# Reading a Nanobody Interface: Substitutions Against a MarR Family Regulator

The surface covered by this binder is a patchwork of helices and loops. Oily side chains (isoleucine, leucine, proline, tryptophan) lie close to arginines and glutamates, so a binder must satisfy both greasy and charged neighbours. The target is a MarR family transcriptional regulator from Actinomycetes, a member of a well-known family of DNA-binding proteins. The binder is a nanobody, a single antibody domain that makes contact mainly through three loops, CDR1 to CDR3.

All structures and effects described here came from a prediction model, and none has been tested at the bench.

Target sequence: MRSLTDTTTDQAPADPGADDDSLATQPIGYWSGVVHAAVTRHLRDAMARIDVTQPQYWVLNRVNGGPVAPSREEVVIQLTPLADGPHEIARVVDQLLHRGWLRIDAGQRLQLTDAGEAARLRLRESVTELRAVVHEGISDEEYVAALKVLRRMVANVGDNEGS

Starting nanobody: QVQLVEYGGGSVQAGGYLRLSCVASGSSILDYPMGWYRQAPGKERELVASILANGNAAYADSVKGRFTISRDNAKNTVYLQMNSLKPEDTAVYYCAAFGVLEDSDDYWGQGTQVTVSS

Predicted complex (target, then binder):
């Protein structure tokens, strides 16, 4: 592999000036992975500036959402599918309790404290700003079309997901 | 909005099995984290399993190793395979689609009765 500062490599996608026929031959798995890594990195960097991890943000949003405050077990069950391991969400809930951003009410349900709500709102502003950066120069029509394509591809390979 | 209908409930002996299905209409299940709740007589509803569009799933401790949640995108359907059933699994089981937006509504099915006799 050449220098990290070298923007031309053997693995580069087709020339940006290439026509649509050339793009149509490129693999979706490569580009979806590149976009995922890039967007996720920017999101995590923004949250790190205010000393928050992405799973902490998920938990704060879940506790804020819905008409009934969730129990600790409900939050763990709902969010563990997003997590890197089976114990991560439980540890995150405990971190947020220790930090004073969550509390447990008399019914054993999780509630946001004033500090937790303030943190959640700061995080929401950061995520909104980052989304605007990611969407720069992309129309809503283009974005919707891209998502429809991705959802169709997921549906097409879903035969291996169903049991 | 999404509409959910549960199927597959019934009565079985302890140690038996059932497979519940939840058929969605109005929206794709890809749009929602999906889950199964249950409510036993005199008890609050509890979430027993959840699943994302990518197939990642999680379970309540009380059902781990016995219950499996899965989905079939082509049929817009979520399943709950319940093995090694116990009398304490007796409940009305509800399918749910969770809202992804802050303060958005969750959607619920009508429920299906599961009765496990000793």

Residues are numbered sequentially along each chain, not by an antibody scheme.

In the starting model, the binder's CDR1 placed Leu30 on the target's Val154 and paired Asp31 with the target's Arg151, opposite charges in a salt bridge. CDR2 lay along the target's Ile77 to Leu82 stretch, and CDR3 reached Gln78. Each mutant below was built on the parent, meaning the best design so far, and compared with it.

## 1. Tyrosine in place of Phe98

Phe98 sat in CDR3 and packed on the target's Gln78. The substitution kept the aromatic ring and added a hydroxyl group.

The modelled interaction got much stronger, and this mutant became the parent. Tyr98 still packed on Gln78, while the binder as a whole shifted and its Asp106 formed a salt bridge with the target's Arg62. A ring with a polar end probably suits a polar neighbour such as glutamine better than a purely oily one, though the shift may have contributed as much.

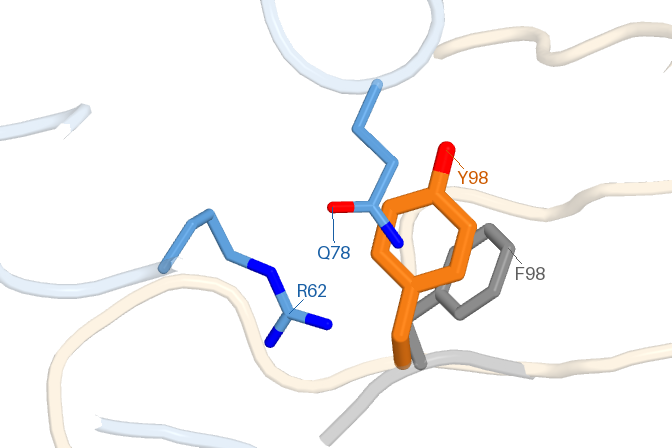
Tyrosine in place of Phe98, with the old side chain in gray, the new one in orange and the target's Arg62 and Gln78 in blue. Throughout, dashed lines are the polar contacts of just the one model drawn; only those that persist from model to model count as bonds in the text.

## 2. Phenylalanine in place of Asn56, asparagine in place of Tyr98

Asn56, in CDR2, used its side chain to hydrogen-bond to the backbone of the target's Pro81, and also packed on that proline. Tyr98 packed on Gln78. One substitution brought in an aromatic ring and the other removed one.

This mutant's modelled interaction was much weaker, so the parent stayed. The model no longer placed the binder reliably, which leaves no new contacts to interpret. Losing a hydrogen-bonding side chain at 56 and a ring at 98 may both have hurt, but the pair cannot be separated here.

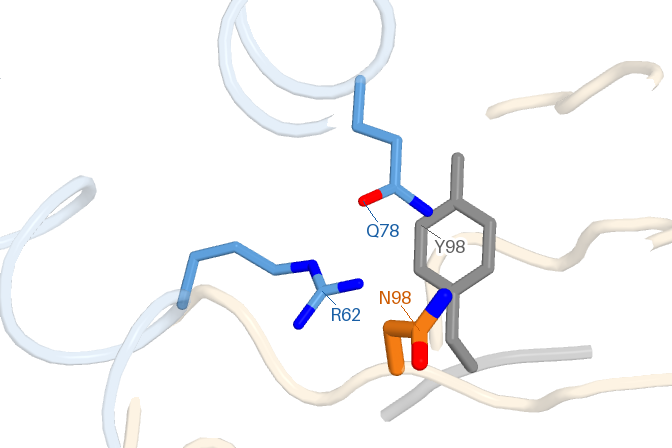
Asparagine in place of Tyr98, near the target's Arg62 and Gln78.

## 3. Isoleucine in place of Leu52, leucine in place of Gly99, isoleucine in place of Asp103

Leu52, in CDR2, packed on the target's Pro81 and Leu82. In CDR3, Gly99 made only slight contact with Arg62, and Asp103 hydrogen-bonded to Asn64.

With all three changes, the modelled interaction grew stronger, and the mutant became the parent. Ile52 kept the packing of its predecessor. Leu99 hydrogen-bonded to Arg62 through its own backbone, and Ile103 packed on Asn64, Gly65 and Arg120. Elsewhere, Tyr98 gained a hydrogen bond to the backbone of Gln78, and Val100 packed on Trp58. The added oily surface in CDR3 is a plausible source of the gain, but no single substitution can claim it.

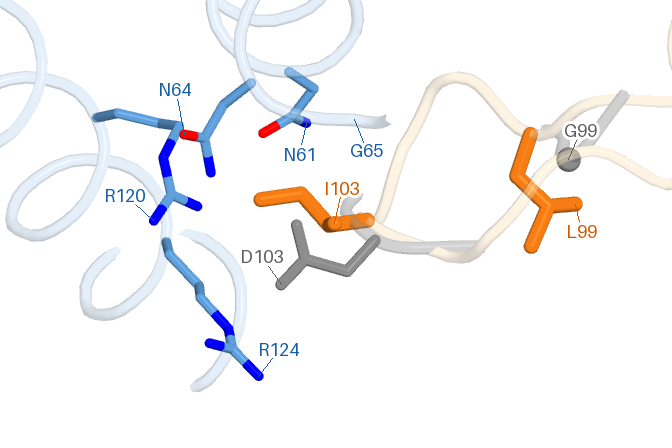
Isoleucine in place of Asp103 and leucine in place of Gly99, near the target's Asn61, Asn64, Gly65, Arg120 and Arg124.

## 4. Arginine in place of Asp31, phenylalanine in place of Tyr59, asparagine in place of Tyr98

Asp31 held the CDR1 salt bridge with the target's Arg151. Tyr59, at the end of CDR2, made only light contact with Ile77. Tyr98 packed on Arg62 and Gln78 and hydrogen-bonded to the backbone of Gln78.

The modelled interaction weakened greatly, and the parent was kept. Arg31 and Asn98 were left with only marginal contacts, and Phe59 touched Ile77 as lightly as before. The framework residues Tyr37 and Arg71 also lost their contacts with Glu74 and Asp159, although Val100 now packed on Arg62. Arginine facing arginine puts like charges together, a likely part of the trouble alongside the lost tyrosine.

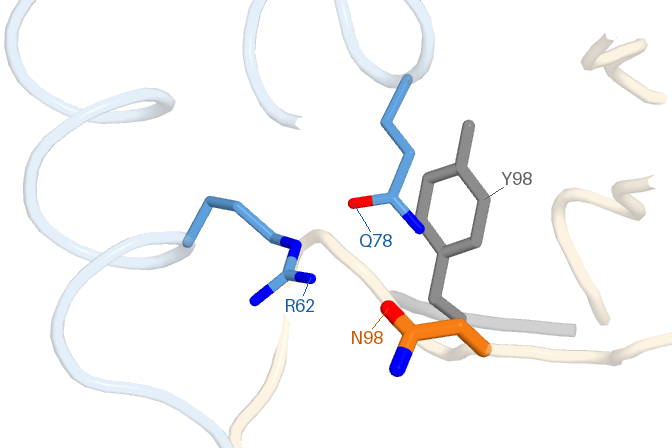
Asparagine in place of Tyr98, near the target's Arg62 and Gln78.

## 5. Glutamate in place of Ile103

Ile103 packed on the target's Asn64, Gly65 and Arg120. This single substitution exchanged an oily side chain for a negatively charged one.

The modelled interaction came out about as strong as before, and the parent did not change. Glu103 formed a salt bridge with Arg120, while the framework's Arg71 lost its packing on Asp159. The new charge pairing probably made up for the lost oily contact, suggesting that this spot tolerates either chemistry.

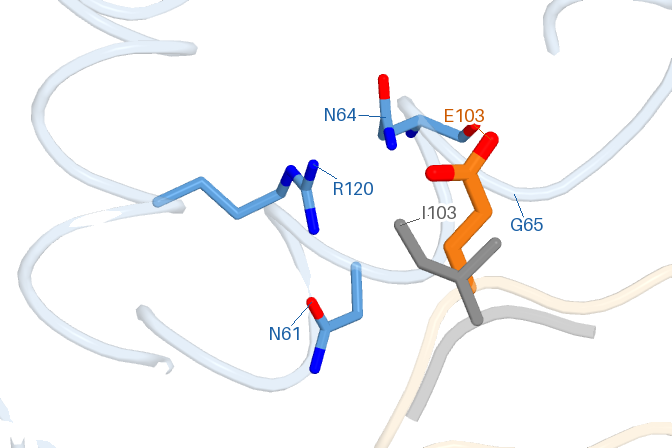
Glutamate in place of Ile103, near the target's Asn61, Asn64, Gly65 and Arg120.

## 6. Aspartate in place of Ser28

Ser28, in CDR1, lay at the edge of the interface, just reaching the target's Arg151. The substitution added a negative charge there.

Here the modelled interaction became weaker, and the parent remained in place. Asp28 did form a salt bridge with Arg151, and Leu101 newly packed on Trp58. Against that, Arg71 lost Asp159, Tyr98 lost its hydrogen bond to Gln78 and Val100 lost Trp58. Arg151 already had a partner in Asp31, so a second acid probably added little.

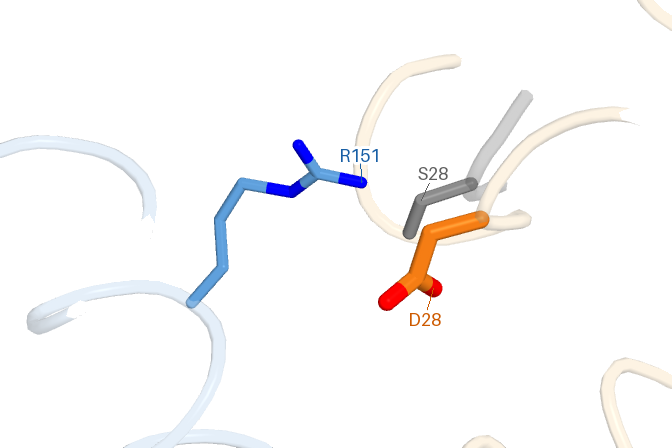
Aspartate in place of Ser28, near the target's Arg151.

## 7. Tyrosine in place of Ser50, tryptophan in place of Tyr98, valine in place of Ile103

Ser50, in CDR2, packed on Ile77 and hydrogen-bonded through its side chain to that residue's backbone. Tyr98 packed on Arg62 and Gln78 and bonded to the backbone of Gln78. Ile103 packed on Asn64, Gly65 and Arg120.

A much weaker modelled interaction resulted, and the parent carried on. The placement of the binder became uncertain, so the contacts explain little. Two larger aromatic side chains arriving together may have been hard to fit, but that is only one possibility.

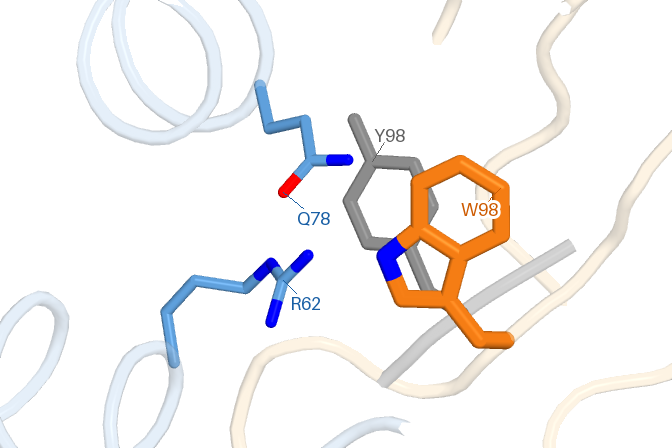
Tryptophan in place of Tyr98, near the target's Arg62 and Gln78.

## 8. Aspartate in place of Ser50, threonine in place of Ile52, phenylalanine in place of Leu101

Ser50 had its bond to the backbone of Ile77, and Ile52 packed on Pro81 and Leu82. Leu101, in CDR3, hydrogen-bonded to the target's Asn61 through its own backbone.

The interaction, as modelled, lost much of its strength, and the parent was retained. Again no dependable placement emerged. A charge at 50 and a more polar side chain at 52 both seem poorly matched to the oily surface there, though the three effects remain tangled.

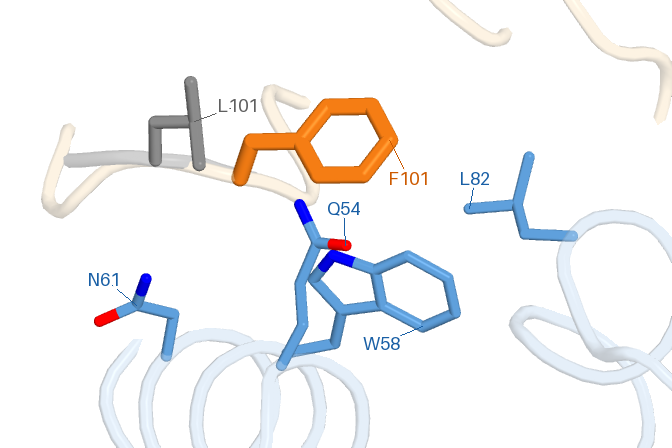
Phenylalanine in place of Leu101, near the target's Gln54, Trp58, Asn61 and Leu82.

## 9. Isoleucine in place of Asn56

Asn56 packed on Pro81 and hydrogen-bonded to its backbone. This substitution, made alone, tested an oily side chain in the same place.

The modelled interaction turned out weaker, and the parent held. Ile56 still packed on Pro81, but the hydrogen bond was gone, as was Tyr98's bond to the backbone of Gln78. Isoleucine's side chain cannot hydrogen-bond, so packing alone probably did not make up for the loss.

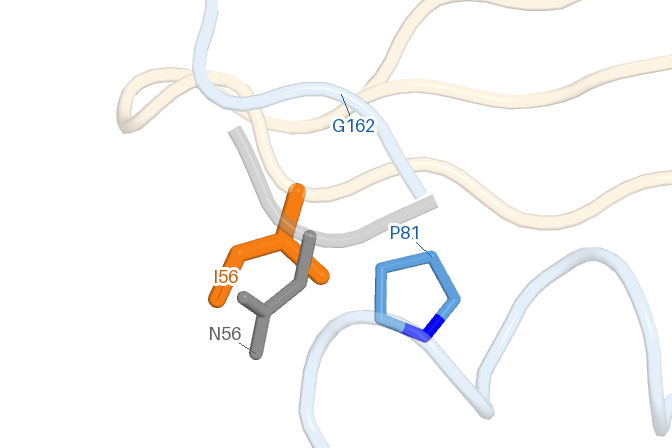
Isoleucine in place of Asn56, near the target's Pro81 and Gly162.

## 10. Serine in place of Ala58, glutamine in place of Glu102, glutamate in place of Asp106

Ala58, in CDR2, packed on Ile77, Thr80 and Pro81. In CDR3, Glu102 made slight contact with Asn61, and Asp106 held the salt bridge with Arg62.

The mutant had a far weaker modelled interaction, leaving the parent as it was. Ser58 kept all of its predecessor's packing, but Gln102 and Glu106 had no lasting contact with the target. Ser50 and Tyr98 lost their hydrogen bonds, and Tyr98 its packing on Arg62, while Leu30 gained Ala155. Glutamate has the same charge as aspartate but is longer, so size may have mattered at 106.

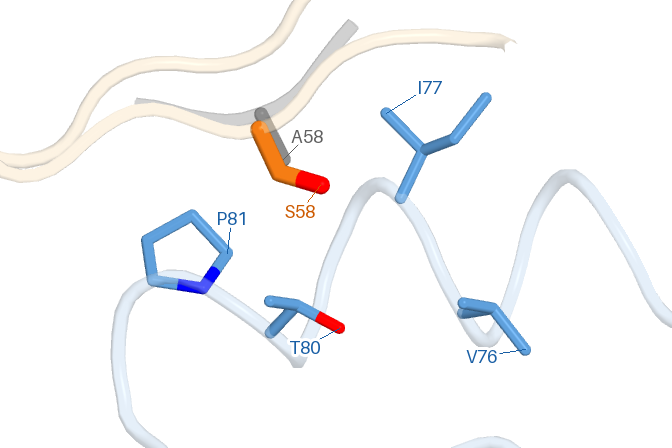
Serine in place of Ala58, near the target's Val76, Ile77, Thr80 and Pro81.

## 11. Tyrosine in place of Ile52, valine in place of Asn56, tryptophan in place of Ala57

All three positions lie in CDR2. Ile52 packed on Pro81 and Leu82, Asn56 packed on Pro81 and bonded to its backbone, and Ala57 only grazed Pro81.

Once more the modelled interaction was greatly weakened, and the parent stood. No trustworthy placement was available to show why. Two much bulkier side chains, plus the loss of asparagine's hydrogen-bonding group, offer a reasonable but unproven explanation.

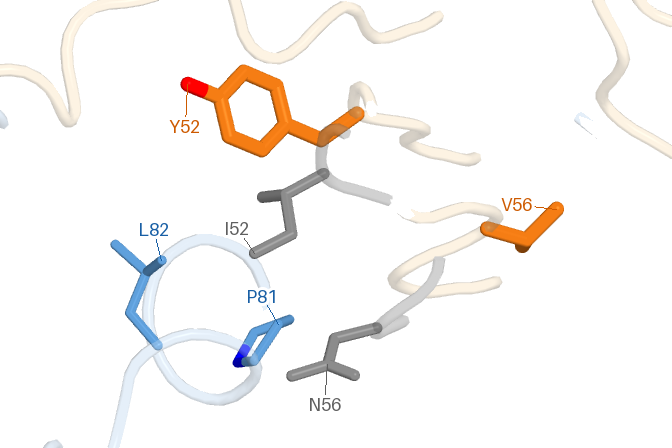
Tyrosine in place of Ile52 and valine in place of Asn56, near the target's Pro81 and Leu82.

## 12. Aspartate in place of Ser50, serine in place of Tyr98, serine in place of Leu101

Ser50 bonded to the backbone of Ile77, Tyr98 packed on Arg62 and Gln78, and Leu101 made its backbone hydrogen bond to Asn61. The mutant exchanged a small polar residue for a charged one and two large residues for small ones.

It showed a much weaker modelled interaction, and the parent was not replaced. The model could not place it with confidence. Serine offers far less surface than tyrosine or leucine, a likely handicap, but the charge at 50 may have contributed too.

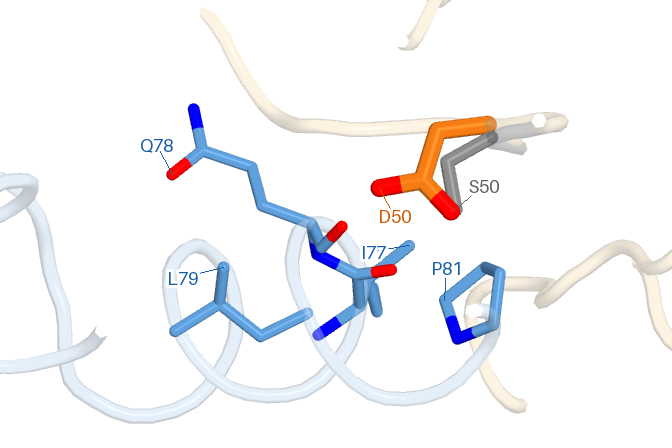
Aspartate in place of Ser50, with the variant laid onto the earlier design's pose, near the target's Ile77, Gln78, Leu79 and Pro81.

## 13. Methionine in place of Ala53, tryptophan in place of Tyr59, glutamate in place of Ser104

These were peripheral positions. Ala53 lightly touched Asp159, Tyr59 lightly touched Ile77, and Ser104, in CDR3, did the same with Gly65.

The modelled interaction declined, so the parent was kept. Met53 lost its slight contact, and Trp59 and Glu104 did no better than the residues they replaced. Arg71 lost its packing on Asp159. These small differences do not clearly explain the result.

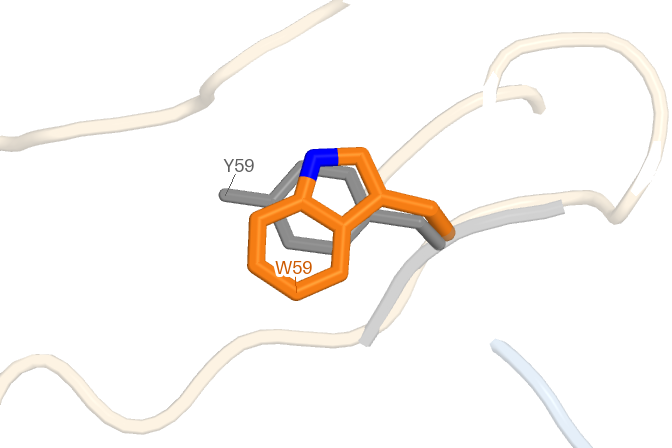
Tryptophan in place of Tyr59, with no target residue close enough to be drawn.

## 14. Alanine in place of Gly55, glycine in place of Asp105

Gly55, in CDR2, brushed against the target's Asn160, and Asp105, in CDR3, against Gly65. Neither was a major contact.

Even so, the modelled interaction fell sharply, and the parent persisted. Both slight contacts vanished, as did Tyr98's packing on Arg62, its bond to Gln78 and Leu99's backbone bond to Arg62. Glycine is unusually flexible, so adding or removing one may have altered the loops, although the contacts cannot confirm this.

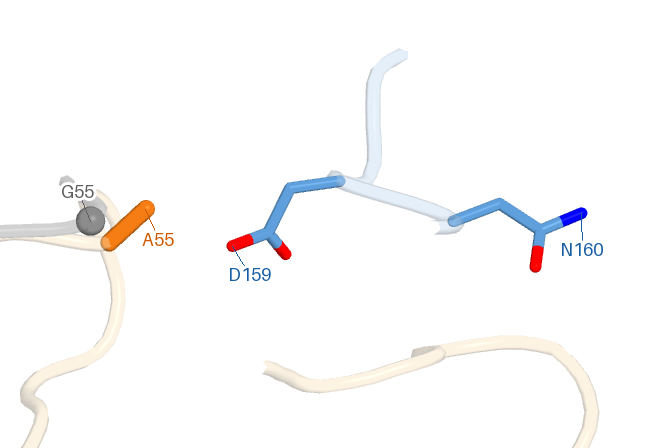
Alanine in place of Gly55, near the target's Asp159 and Asn160.

## 15. Tryptophan in place of Ser50, phenylalanine in place of Leu101

Ser50 packed on Ile77 and bonded to its backbone, while Leu101 held Asn61 through a backbone hydrogen bond. Both substitutions introduced large aromatic side chains.

The modelled interaction became stronger, and this mutant became the parent. Trp50 packed on Gln78, and Phe101 packed on Trp58, Asn61, Arg62, Leu79 and Leu82. Leu30 and Asn73 also gained contacts around Val154 and Ala155. The price was both earlier hydrogen bonds, Tyr37's contacts with Glu74 and Gln78, and Glu44's salt bridge with Arg109. Broad aromatic packing by Phe101 probably helped, but tryptophan's share is unknown.

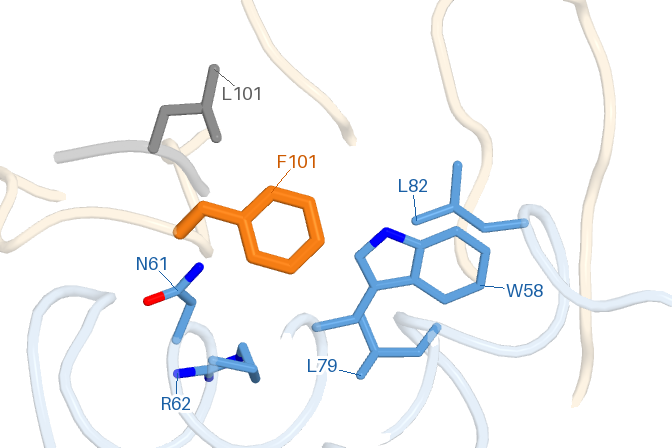
Phenylalanine in place of Leu101, with the old binder laid onto the new pose, near the target's Trp58, Asn61, Arg62, Leu79 and Leu82.

## 16. Tyrosine in place of Ala53, lysine in place of Asn56, aspartate in place of Ala58

Ala53 made slight contact with Val154. Asn56 packed on Pro81 and bonded to its backbone, and Ala58 packed on Ile77, Thr80 and Pro81.

The result was a weaker modelled interaction, and the parent stayed. Lys56 and Asp58 kept the packing, but the hydrogen bond at 56 disappeared and Tyr53 found no stable contact. Leu30 lost Val154 and Ala155, and Ser70 lost Glu161. A charge at 58, amid largely oily neighbours, was probably unwelcome, though the three changes cannot be told apart.

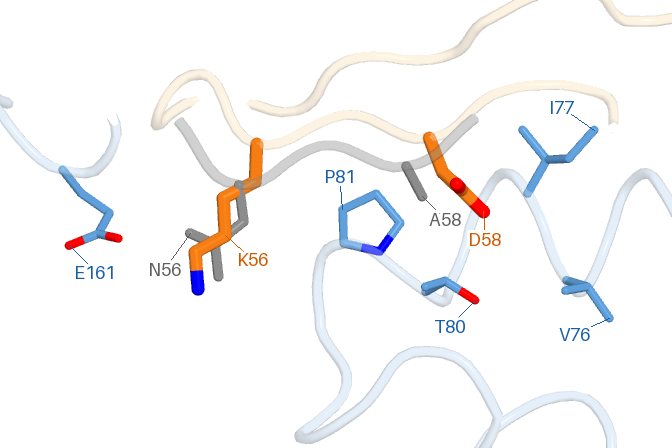
Aspartate in place of Ala58 and lysine in place of Asn56, near the target's Val76, Ile77, Thr80, Pro81 and Glu161.

## The best design

The mutant from section 15 remained the best, with a much stronger modelled interaction than the starting nanobody.

Final nanobody: QVQLVEYGGGSVQAGGYLRLSCVASGSSILDYPMGWYRQAPGKERELVAWIIANGNAAYADSVKGRFTISRDNAKNTVYLQMNSLKPEDTAVYYCAAYLVFEISDDYWGQGTQVTVSS

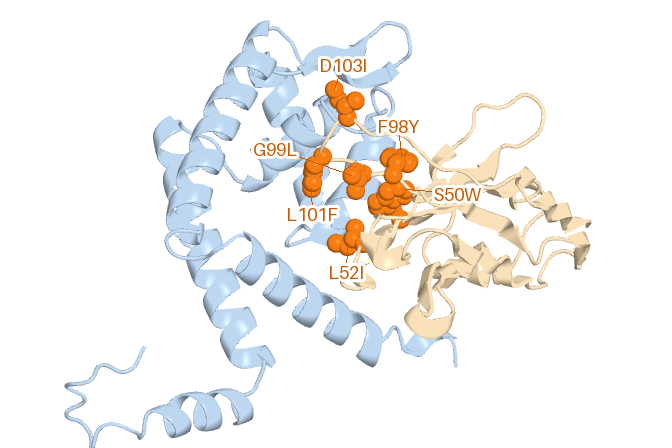
The whole final complex, with the target in pale blue, the binder in pale orange and the side chains that differ from the start shown as orange spheres.

## What this target wants from a binder

The predictions favor an aromatic, oily CDR3 set against the target's Trp58, Arg62, Gln78, Leu79 and Leu82. At 98, tyrosine is the best supported choice: it beat phenylalanine directly, while asparagine, serine and tryptophan appeared only in weaker combinations. At 101, phenylalanine gave broad packing in the best design, yet it also appeared in a failed mutant, so its benefit seems to depend on its companions. Position 103 accepts isoleucine or glutamate about equally.

In CDR2, the predictions favor a side chain at 56 that both packs on Pro81 and hydrogen-bonds to its backbone. Asparagine did this, and none of its four replacements improved on it, though only isoleucine was tested alone. A compact oily residue, leucine or isoleucine, suits 52, and small alanine suits 58. Position 50 worked with serine or tryptophan, while aspartate appeared only in failures.

In CDR1, one acid at 31 facing Arg151 appears sufficient; a second at 28 weakened the modelled interaction. Asp106 deserves caution, since its salt bridge with Arg62 gave way to packing on Pro67 in the final model.

The predictions advise against charge on the oily CDR2 face, loss of the ring at 98, and casual changes to glycines or edge residues. Where substitutions came together, these remain leads to test one at a time.